Biochemist: The target is an integrase-like protein from Sphingobacteriaceae: MRTNINLLFYLKKRSTYKNGPVAIYLRFTVDGQRAEASTGKTCDPSRWNTQADRAIGTKEDARTLNSYLDTLQAKAQEIHRWMTANDEMVTAESLKNRFIYW

The starting binder is a nanobody: QVQLVESGGGLVQPGGSLRLSCVDSRSNLKILLDNWYRQAPGKERELVAALIGGEITDYADSVKGRFTISRDNAKNTVYLQMRDLKPEDTAVYYCNLFALGLPGLSPWGQGTQVTVSS

In silico complex, binder last:
């Protein structure tokens, strides 16, 4: 049986944030439970489209970042498909752990 | 099973160059993403360079213009060419990849130590 998952890229601002680029995280949501992993990338909040969960614009820097994020999303989706096909329990934590450490 | 083997590190003076190699012993992989990471003592592992779909390169700001990622598919090898090395580049360097068909089966290797000091 396939477990539904939700994947979201977001800017993880610290409470001390003032300006400048913010780290981009990938959030895994499974059955209302969440886990997250760093993407290793940053984006200035003024250049981030929260609703699209992607960088704004079509210039080279935005296209490169968005291509990288697309590939990470594909990785997470492929891991989910593999875990489901192998009857592994899919939780937010288990999906994140396979994404980070495998 | 041996999957990823990093090599090419060493001790080098500031301003020097090294080329790191990462060999995957598996064959017939469709590679969608190659990465180089590094980890200095007491710090978290950080992304240094990415090669997306074998074509699009992306780099951390701290290494832009100095490092180049590339892949030789005939040798199943990804490279990190490092130039103008600085003491802050001192770290253990790791490669990682995402390929179709084997998700979650590319565990981290031992890495290769790069030390930049006079």
């Amino acid at each position: 049986m396939r477990t539904n998952i939700n994947l979201l890229f977001y800017l993880k601002k610290r409470s001390t944030y003032k300006n400048g680029p913010v780290a981009i995280y990938l959030r895994f949501t499974v059955d209302g439970q969440r886990a997250e992993a760093s993407t290793g990338k940053t984006c200035d909040p003024s250049r981030w489209n929260t609703q699209a969960d992607r960088a704004i614009g079509t210039k080279e820097d935005a296209r490169t970042l968005n291509s990288y994020l697309d590939t990470l999303q594909a990785k997470a989706q492929e891991i989910h498909r593999w875990m489901t096909a192998n009857d592994e329990m899919v939780t937010a934590e288990s999906l994140k752990n396979r994404f980070i450490y495998w | 099973q041996v999957q990823l083997v990093e090599s090419g590190g060493g001790l080098v003076q500031p301003g020097g160059s090294l080329r790191l190699s990462c060999v995957d012993s598996r064959s017939n992989l469709k590679i969608l993403l190659d990465n180089w990471y590094r980890q200095a003592p007491g710090k978290e592992r950080e992304l240094v360079a990415a090669l997306i779909g074998g074509e699009i390169t992306d780099y951390a700001d701290s290494v832009k213009g100095r490092f180049t990622i590339s892949r030789d598919n005939a040798k199943n090898t990804v490279y990190l060419q490092m130039r103008d090395l600085k003491p802050e580049d001192t770290a253990v360097y790791y490669c990682n990849l995402f390929a179709l068909g084997l998700p979650g089966l590319s565990p981290w290797g031992q890495g290769t130590q790069v030390t930049v000091s006079s």

Structural biologist: All the structures and outcomes here are computed predictions, and none has been tested by experiment.

Biochemist: Numbering each chain sequentially, what does N35D+I56F do to the nanobody?

Structural biologist: It is strongly disfavored by the calculation. Binder Asn35 originally grazes target Tyr68, and binder Ile56 rests against target Thr64. The candidate has no reliable placement, so its new contacts are unknown. A partly buried charge or an oversized ring could be responsible. The starting design remains the parent sequence.

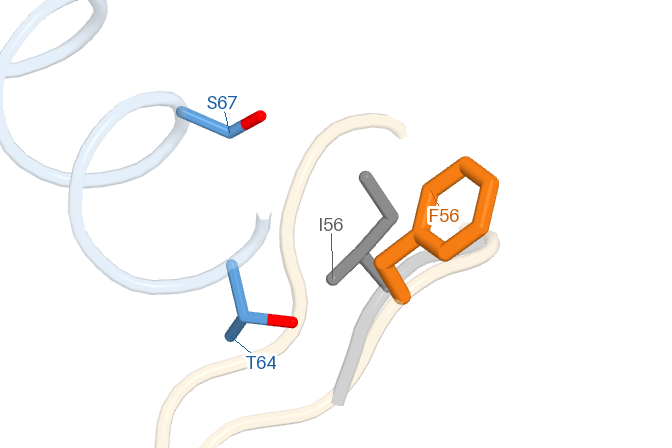
I56F is overlaid on the parent pose near target Thr64 and Ser67, with the old side chain gray, the new one orange and target residues blue. In every panel, a dashed line is a polar contact in that particular model; the text follows the consensus of the predictions, so the two can differ.

Biochemist: What about G53K+G104P?

Structural biologist: The calculation favors it, and it becomes the parent sequence. Neither glycine has a steady target contact. In CDR3, Pro104 now nestles against target Trp82, Arg98 and Trp102, with a backbone hydrogen bond to Arg98, while Lys53 in CDR2 only brushes target Thr71. Binder Phe98 and Leu102 also gain target Trp102, though binder Leu33 loses target Thr71. Proline stiffens loops and fits well against aromatic faces, making it the likelier contributor, but the mutations are not separated.

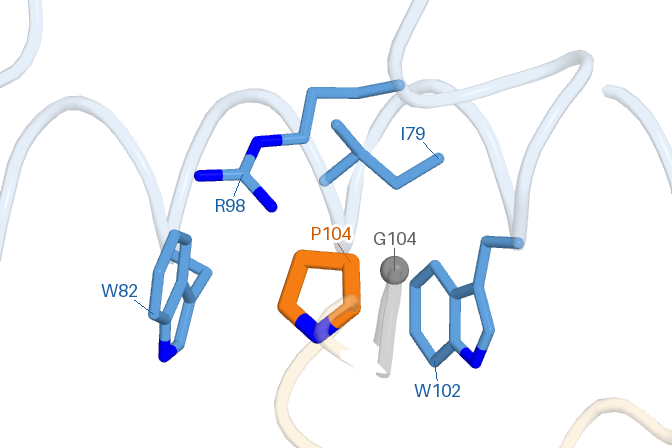
G104P is shown with target Ile79, Trp82, Arg98 and Trp102.

Biochemist: How does I52Y+F98Y fare?

Structural biologist: This pair is strongly disfavored. In the parent, binder Ile52 lies against target Ser67 and Tyr68, and binder Phe98 against target Ala74, Lys75, Glu78 and Trp102. No dependable complex emerges with the tyrosines. Extra bulk at 52 may crowd the target helix, or the added hydroxyl at 98 may lack room or a partner.

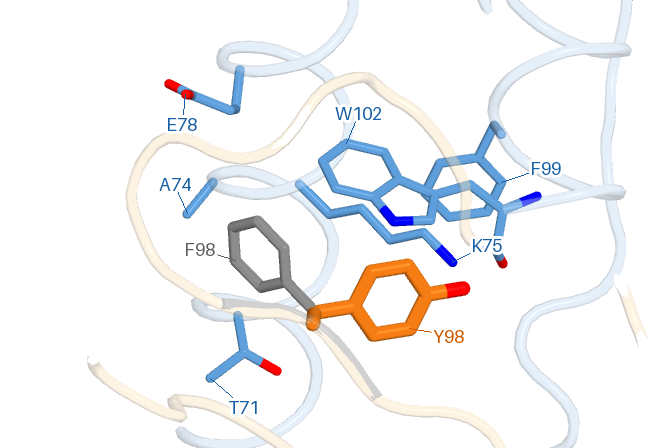
F98Y is overlaid on the parent pose among target Thr71, Ala74, Lys75, Glu78 and Trp102.

Biochemist: And L32G+G101V?

Structural biologist: The calculation strongly disfavors it and leaves the binding arrangement uncertain. Leu32 in CDR1 only skims target Thr71 in the parent, while the backbone of binder Gly101 hydrogen-bonds to target Glu78. Valine may resist a backbone shape that glycine allows, and removing the leucine may loosen CDR1.

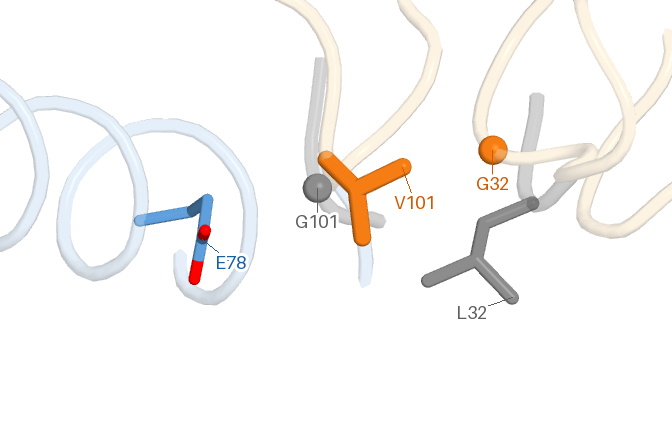
L32G+G101V is shown with target Glu78.

Biochemist: What happens with L33I+P107T?

Structural biologist: It too is strongly disfavored. Binder Leu33 leans on target Tyr68 in the parent, and binder Pro107 lightly touches target Tyr101. The candidate cannot be placed with confidence. Branching close to the backbone might spoil the fit at 33, or CDR3 might need the proline's rigidity.

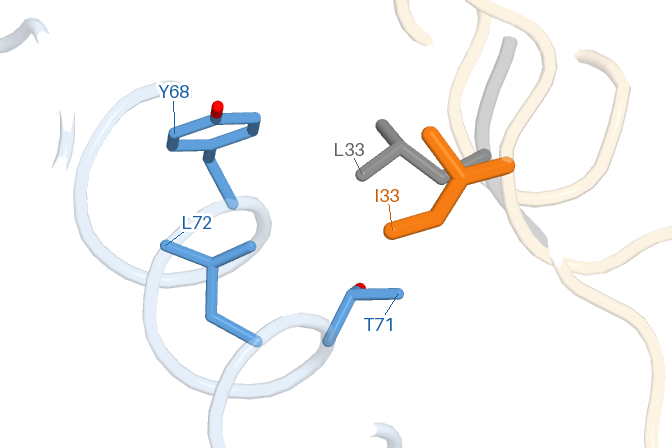
L33I appears beside target Tyr68, Thr71 and Leu72.

Biochemist: How about P104G+S106D?

Structural biologist: That candidate is disfavored. Binder Gly104 keeps only a faint touch on target Trp102, giving up the proline's packing and the hydrogen bond to target Arg98. Binder Asp106, like the serine, merely grazes target Tyr101 and Trp102. The contacts suggest that losing proline is the main cost.

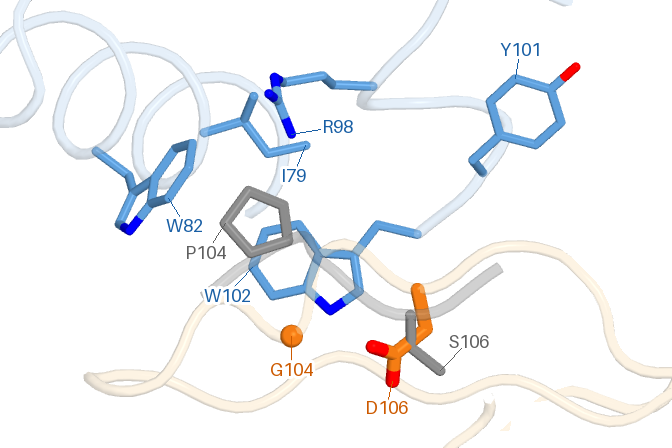
P104G+S106D is shown with target Trp82, Arg98, Tyr101 and Trp102.

Biochemist: What is the result for I52V+P104A?

Structural biologist: It is disfavored by the calculation. Binder Val52 retains the isoleucine's contacts with target Ser67 and Tyr68. Binder Ala104 trades the proline's contacts for a backbone hydrogen bond to target Trp102, which binder Leu105 now also meets. Those gains apparently cannot replace the ring, although the valine's share is not isolated.

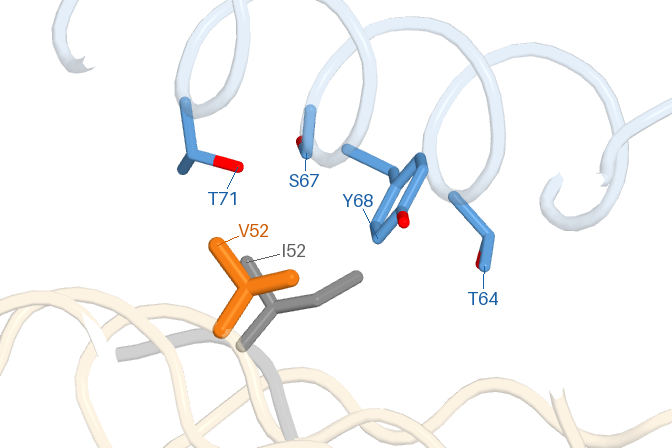
I52V is drawn with target Thr64, Ser67, Tyr68 and Thr71.

Biochemist: And L33S+L102I?

Structural biologist: The calculation disfavors it. Binder Ser33 gives up the leucine's contact with target Tyr68 and scarcely reaches target Thr71, while binder Ile102 meets target Trp102 more lightly than leucine does. Binder Leu47 and Ala50 also lose target Lys41 and Tyr68, respectively. A small polar residue probably disrupts the nonpolar cluster around that tyrosine.

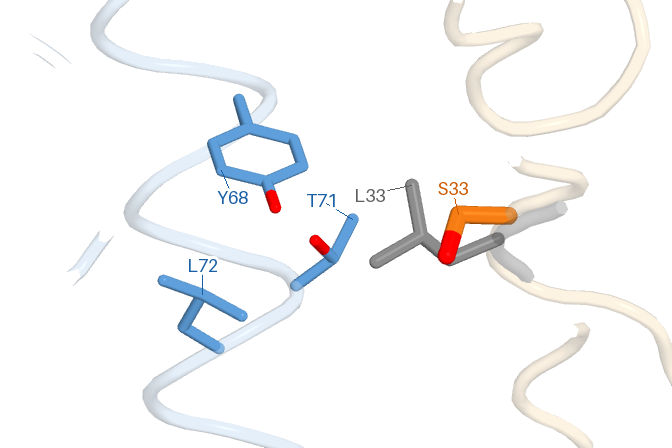
L33S is shown beside target Tyr68, Thr71 and Leu72.

Biochemist: Where does L100G+P104Y land?

Structural biologist: It is strongly disfavored, with no trustworthy pose. Binder Leu100 has only marginal contact with target Glu78 in the parent, whereas binder Pro104 fits against target Trp82, Arg98 and Trp102. Tyrosine may be too large there, and both mutations could make CDR3 floppier.

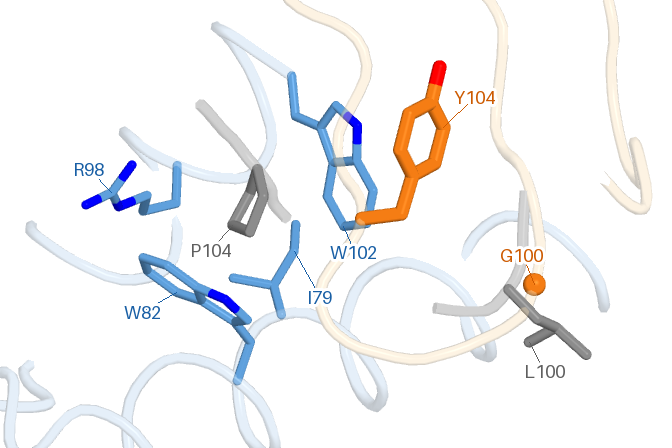
L100G+P104Y is overlaid on the parent pose near target Ile79, Trp82, Arg98 and Trp102.

Biochemist: What does F98V+P104T give?

Structural biologist: Another strongly disfavored candidate, again without a credible complex. It removes the binder's Phe98 ring from the helix around target Lys75, and the binder's Pro104 ring from beside target Trp82. Both rings also meet target Trp102, and short branched side chains plausibly cannot reproduce that fit.

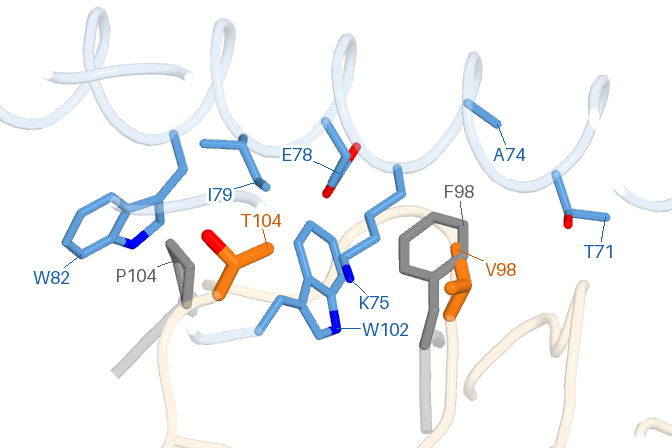
F98V+P104T appears with target Ala74, Lys75, Glu78, Trp82 and Trp102.

Biochemist: How does I52H+L105F compare with the parent sequence?

Structural biologist: It is disfavored. Binder His52 keeps target Ser67 and Tyr68 and adds a hydrogen bond to target Thr71, which binder Phe98 now also reaches. Binder residue 105 switches from target Trp82 to Trp102. However, the pose shifts: binder Leu47 and Ala50 leave target Tyr68, and Leu47 also leaves target Lys41. Those losses may outweigh the new bond.

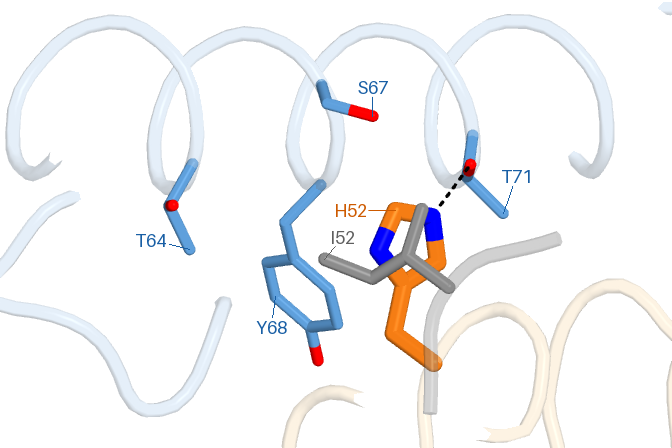
I52H is shown with target Thr64, Ser67, Tyr68 and Thr71.

Biochemist: What about K30E+D58V?

Structural biologist: This one is favored by the calculation, so both mutations enter the parent sequence. Binder Asp58 forms a salt bridge with target Lys41 and touches target Thr64; Val58 instead sits against target Lys41 and Tyr68. Binder Tyr59 gains a backbone hydrogen bond to that lysine, and binder Leu33 regains target Thr71, while binder Gly101 loses its bond to target Glu78 and binder Leu102 eases off target Trp102. Exposed salt bridges are often worth little, so nonpolar packing may serve better here. Binder residue 30 makes no steady contact either way, but its charge reversal could still matter.

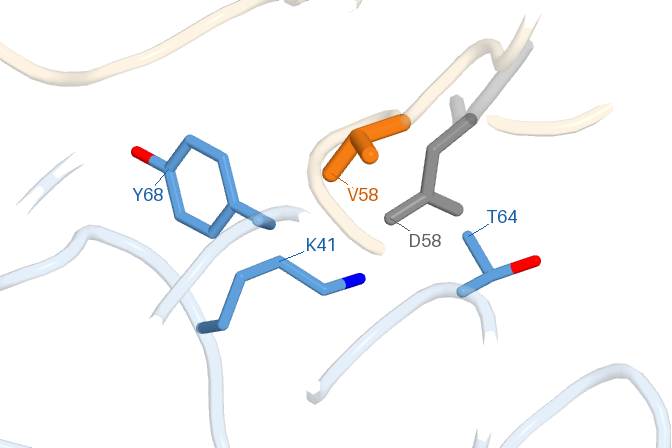
D58V is drawn with target Lys41, Thr64 and Tyr68.

Biochemist: And L102S+P104G?

Structural biologist: The calculation disfavors the pair. Binder residue 102 merely exchanges a light touch on target Trp102 for one on Trp82. Binder Gly104 again forfeits close contact with those tryptophans and the hydrogen bond to target Arg98, strengthening the inference that proline suits this site.

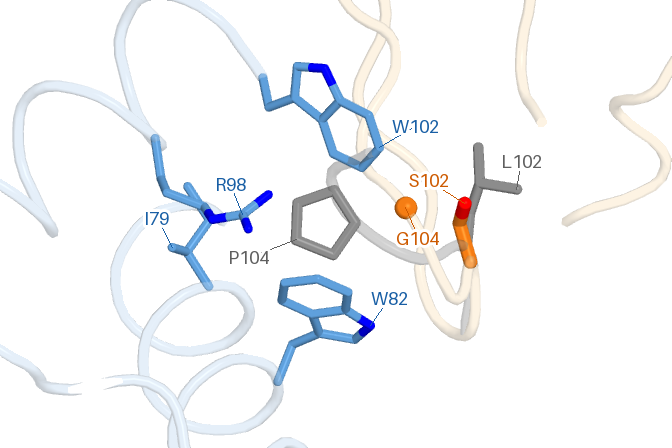
L102S+P104G is shown with target Ile79, Trp82, Arg98 and Trp102.

Biochemist: How does A99I+P103M do?

Structural biologist: It is disfavored. Binder Met103 keeps the proline's contact with target Trp82, adds a backbone hydrogen bond to it and reaches target Ile79. Binder Leu100 and Gly101 engage target Glu78 too. But binder residue 99 loses its slight contact with target Trp102, and binder Phe98 comes off that ring. These mixed changes do not clearly explain the outcome.

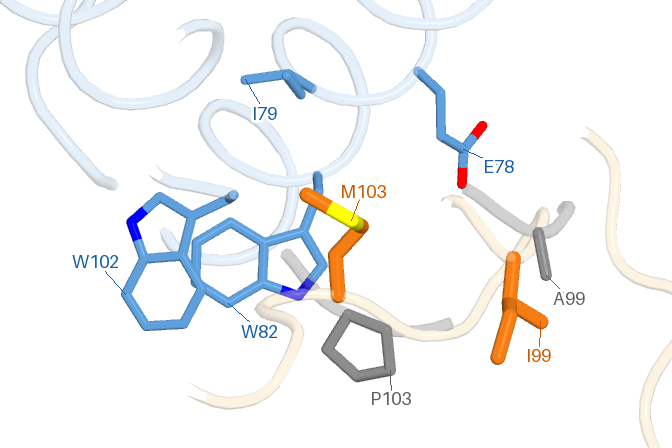
A99I+P103M appears with target Glu78, Ile79, Trp82 and Trp102.

Biochemist: What happens with Y59G+L97I?

Structural biologist: The calculation strongly disfavors it. Binder Gly59 preserves the backbone bond to target Lys41, and binder residue 97 loses only a glancing contact with target Trp102. Binder Leu47 and Phe98 lose target Lys41 and Trp102, respectively, while binder Arg45, Pro104 and Trp108 gain contacts. That hardly explains so large a drop; the original side chains may support the nanobody's own structure.

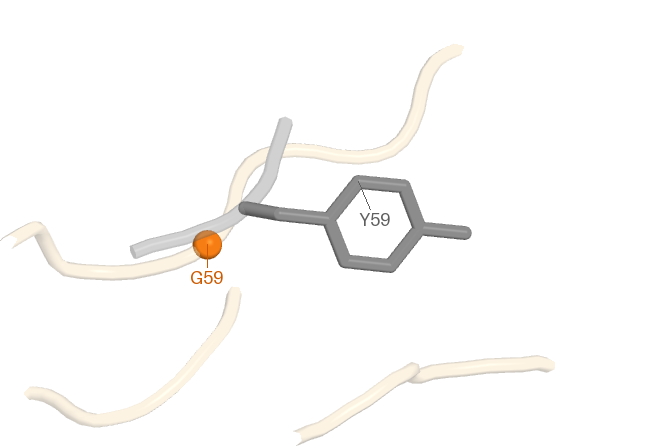
Y59G is shown with no target residue near enough to draw.

Biochemist: And I52V+T57A?

Structural biologist: It is favored and becomes the parent sequence. Binder Val52 stays against target Tyr68 but lets go of target Ser67, and binder Ala57, like the threonine, just brushes target Thr64. Binder Phe98 gains target Thr71. Smaller side chains may let the binder settle against the helix, though neither mutation can be credited alone. This also suggests that alanine is the liability in I52V+P104A.

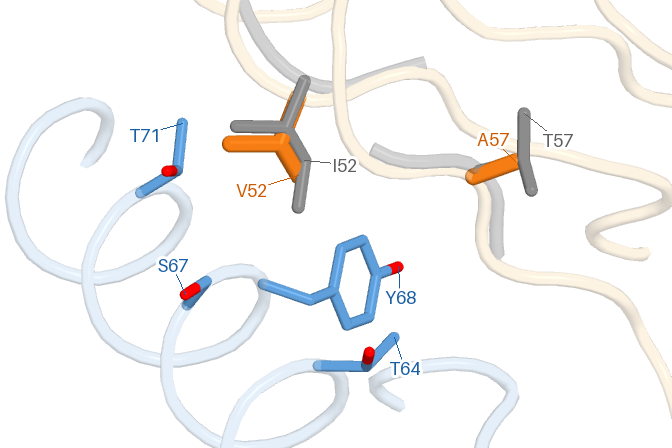
I52V+T57A is drawn with target Thr64, Ser67, Tyr68 and Thr71.

Biochemist: What about A50M+L105E?

Structural biologist: It is strongly disfavored by the calculation. Binder Met50 still meets target Tyr68, while binder Glu105 swaps the leucine's contact with target Trp82 for a salt bridge to target Arg98. The pose moves, and binder Tyr37 gains hydrogen bonds to the target backbone, but binder Leu33, Leu47 and Tyr59 lose target Tyr68, Gly40 and Lys41, respectively. Methionine's bulk or the new charge may displace the binder.

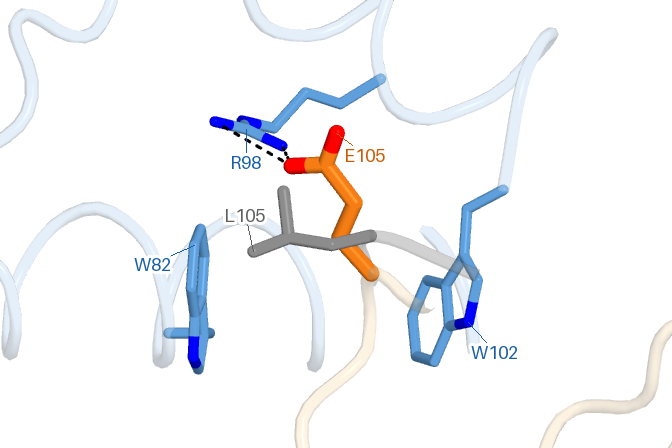
L105E is shown with target Trp82, Arg98 and Trp102.

Biochemist: Which design comes out best overall?

Structural biologist: The one carrying K30E+I52V+G53K+T57A+D58V+G104P, which is strongly favored over the start and has a confidently predicted interface: QVQLVESGGGLVQPGGSLRLSCVDSRSNLEILLDNWYRQAPGKERELVAALVKGEIAVYADSVKGRFTISRDNAKNTVYLQMRDLKPEDTAVYYCNLFALGLPPLSPWGQGTQVTVSS

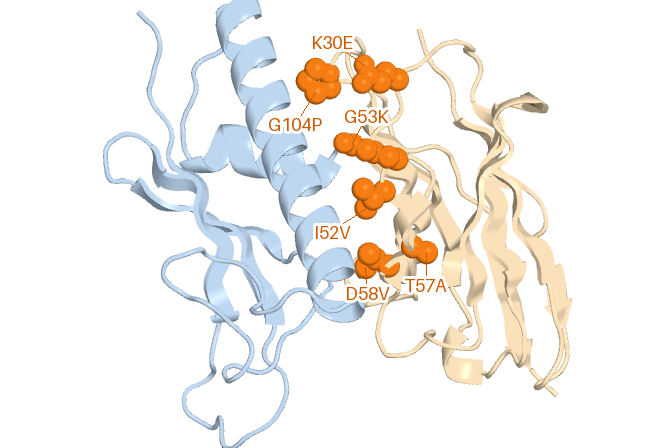
The whole final complex has the target pale blue, the binder pale orange and side chains that differ from the start as orange spheres.

Biochemist: So what does this target want from a binder?

Structural biologist: The predictions favor compact, mostly nonpolar side chains supported by backbone hydrogen bonds. Binder Leu33, Ala50, Val52 and Val58 surround target Tyr68, flanked by binder Leu47 on target Gly40 and binder Ile56 on target Thr64. Binder Phe98 lays a plain aromatic ring along the target helix from Thr71 to Glu78 and reaches target Trp102. Binder Pro103, Pro104 and Leu105 cover target Trp82. Hydrogen bonds involving backbone atoms link binder Tyr59, Pro104 and Trp108 to target Lys41, Arg98 and Tyr101, respectively.

The most consistent preference is for proline at binder position 104, since every candidate replacing it is disfavored. Because mutations come in pairs, the other lessons are more tentative. The predictions favor keeping the binder's Leu33, Tyr59, Phe98 and Gly101, avoiding bulkier residues at 50, 52 and 56, and not accepting a new polar bond at the cost of the packing around target Tyr68.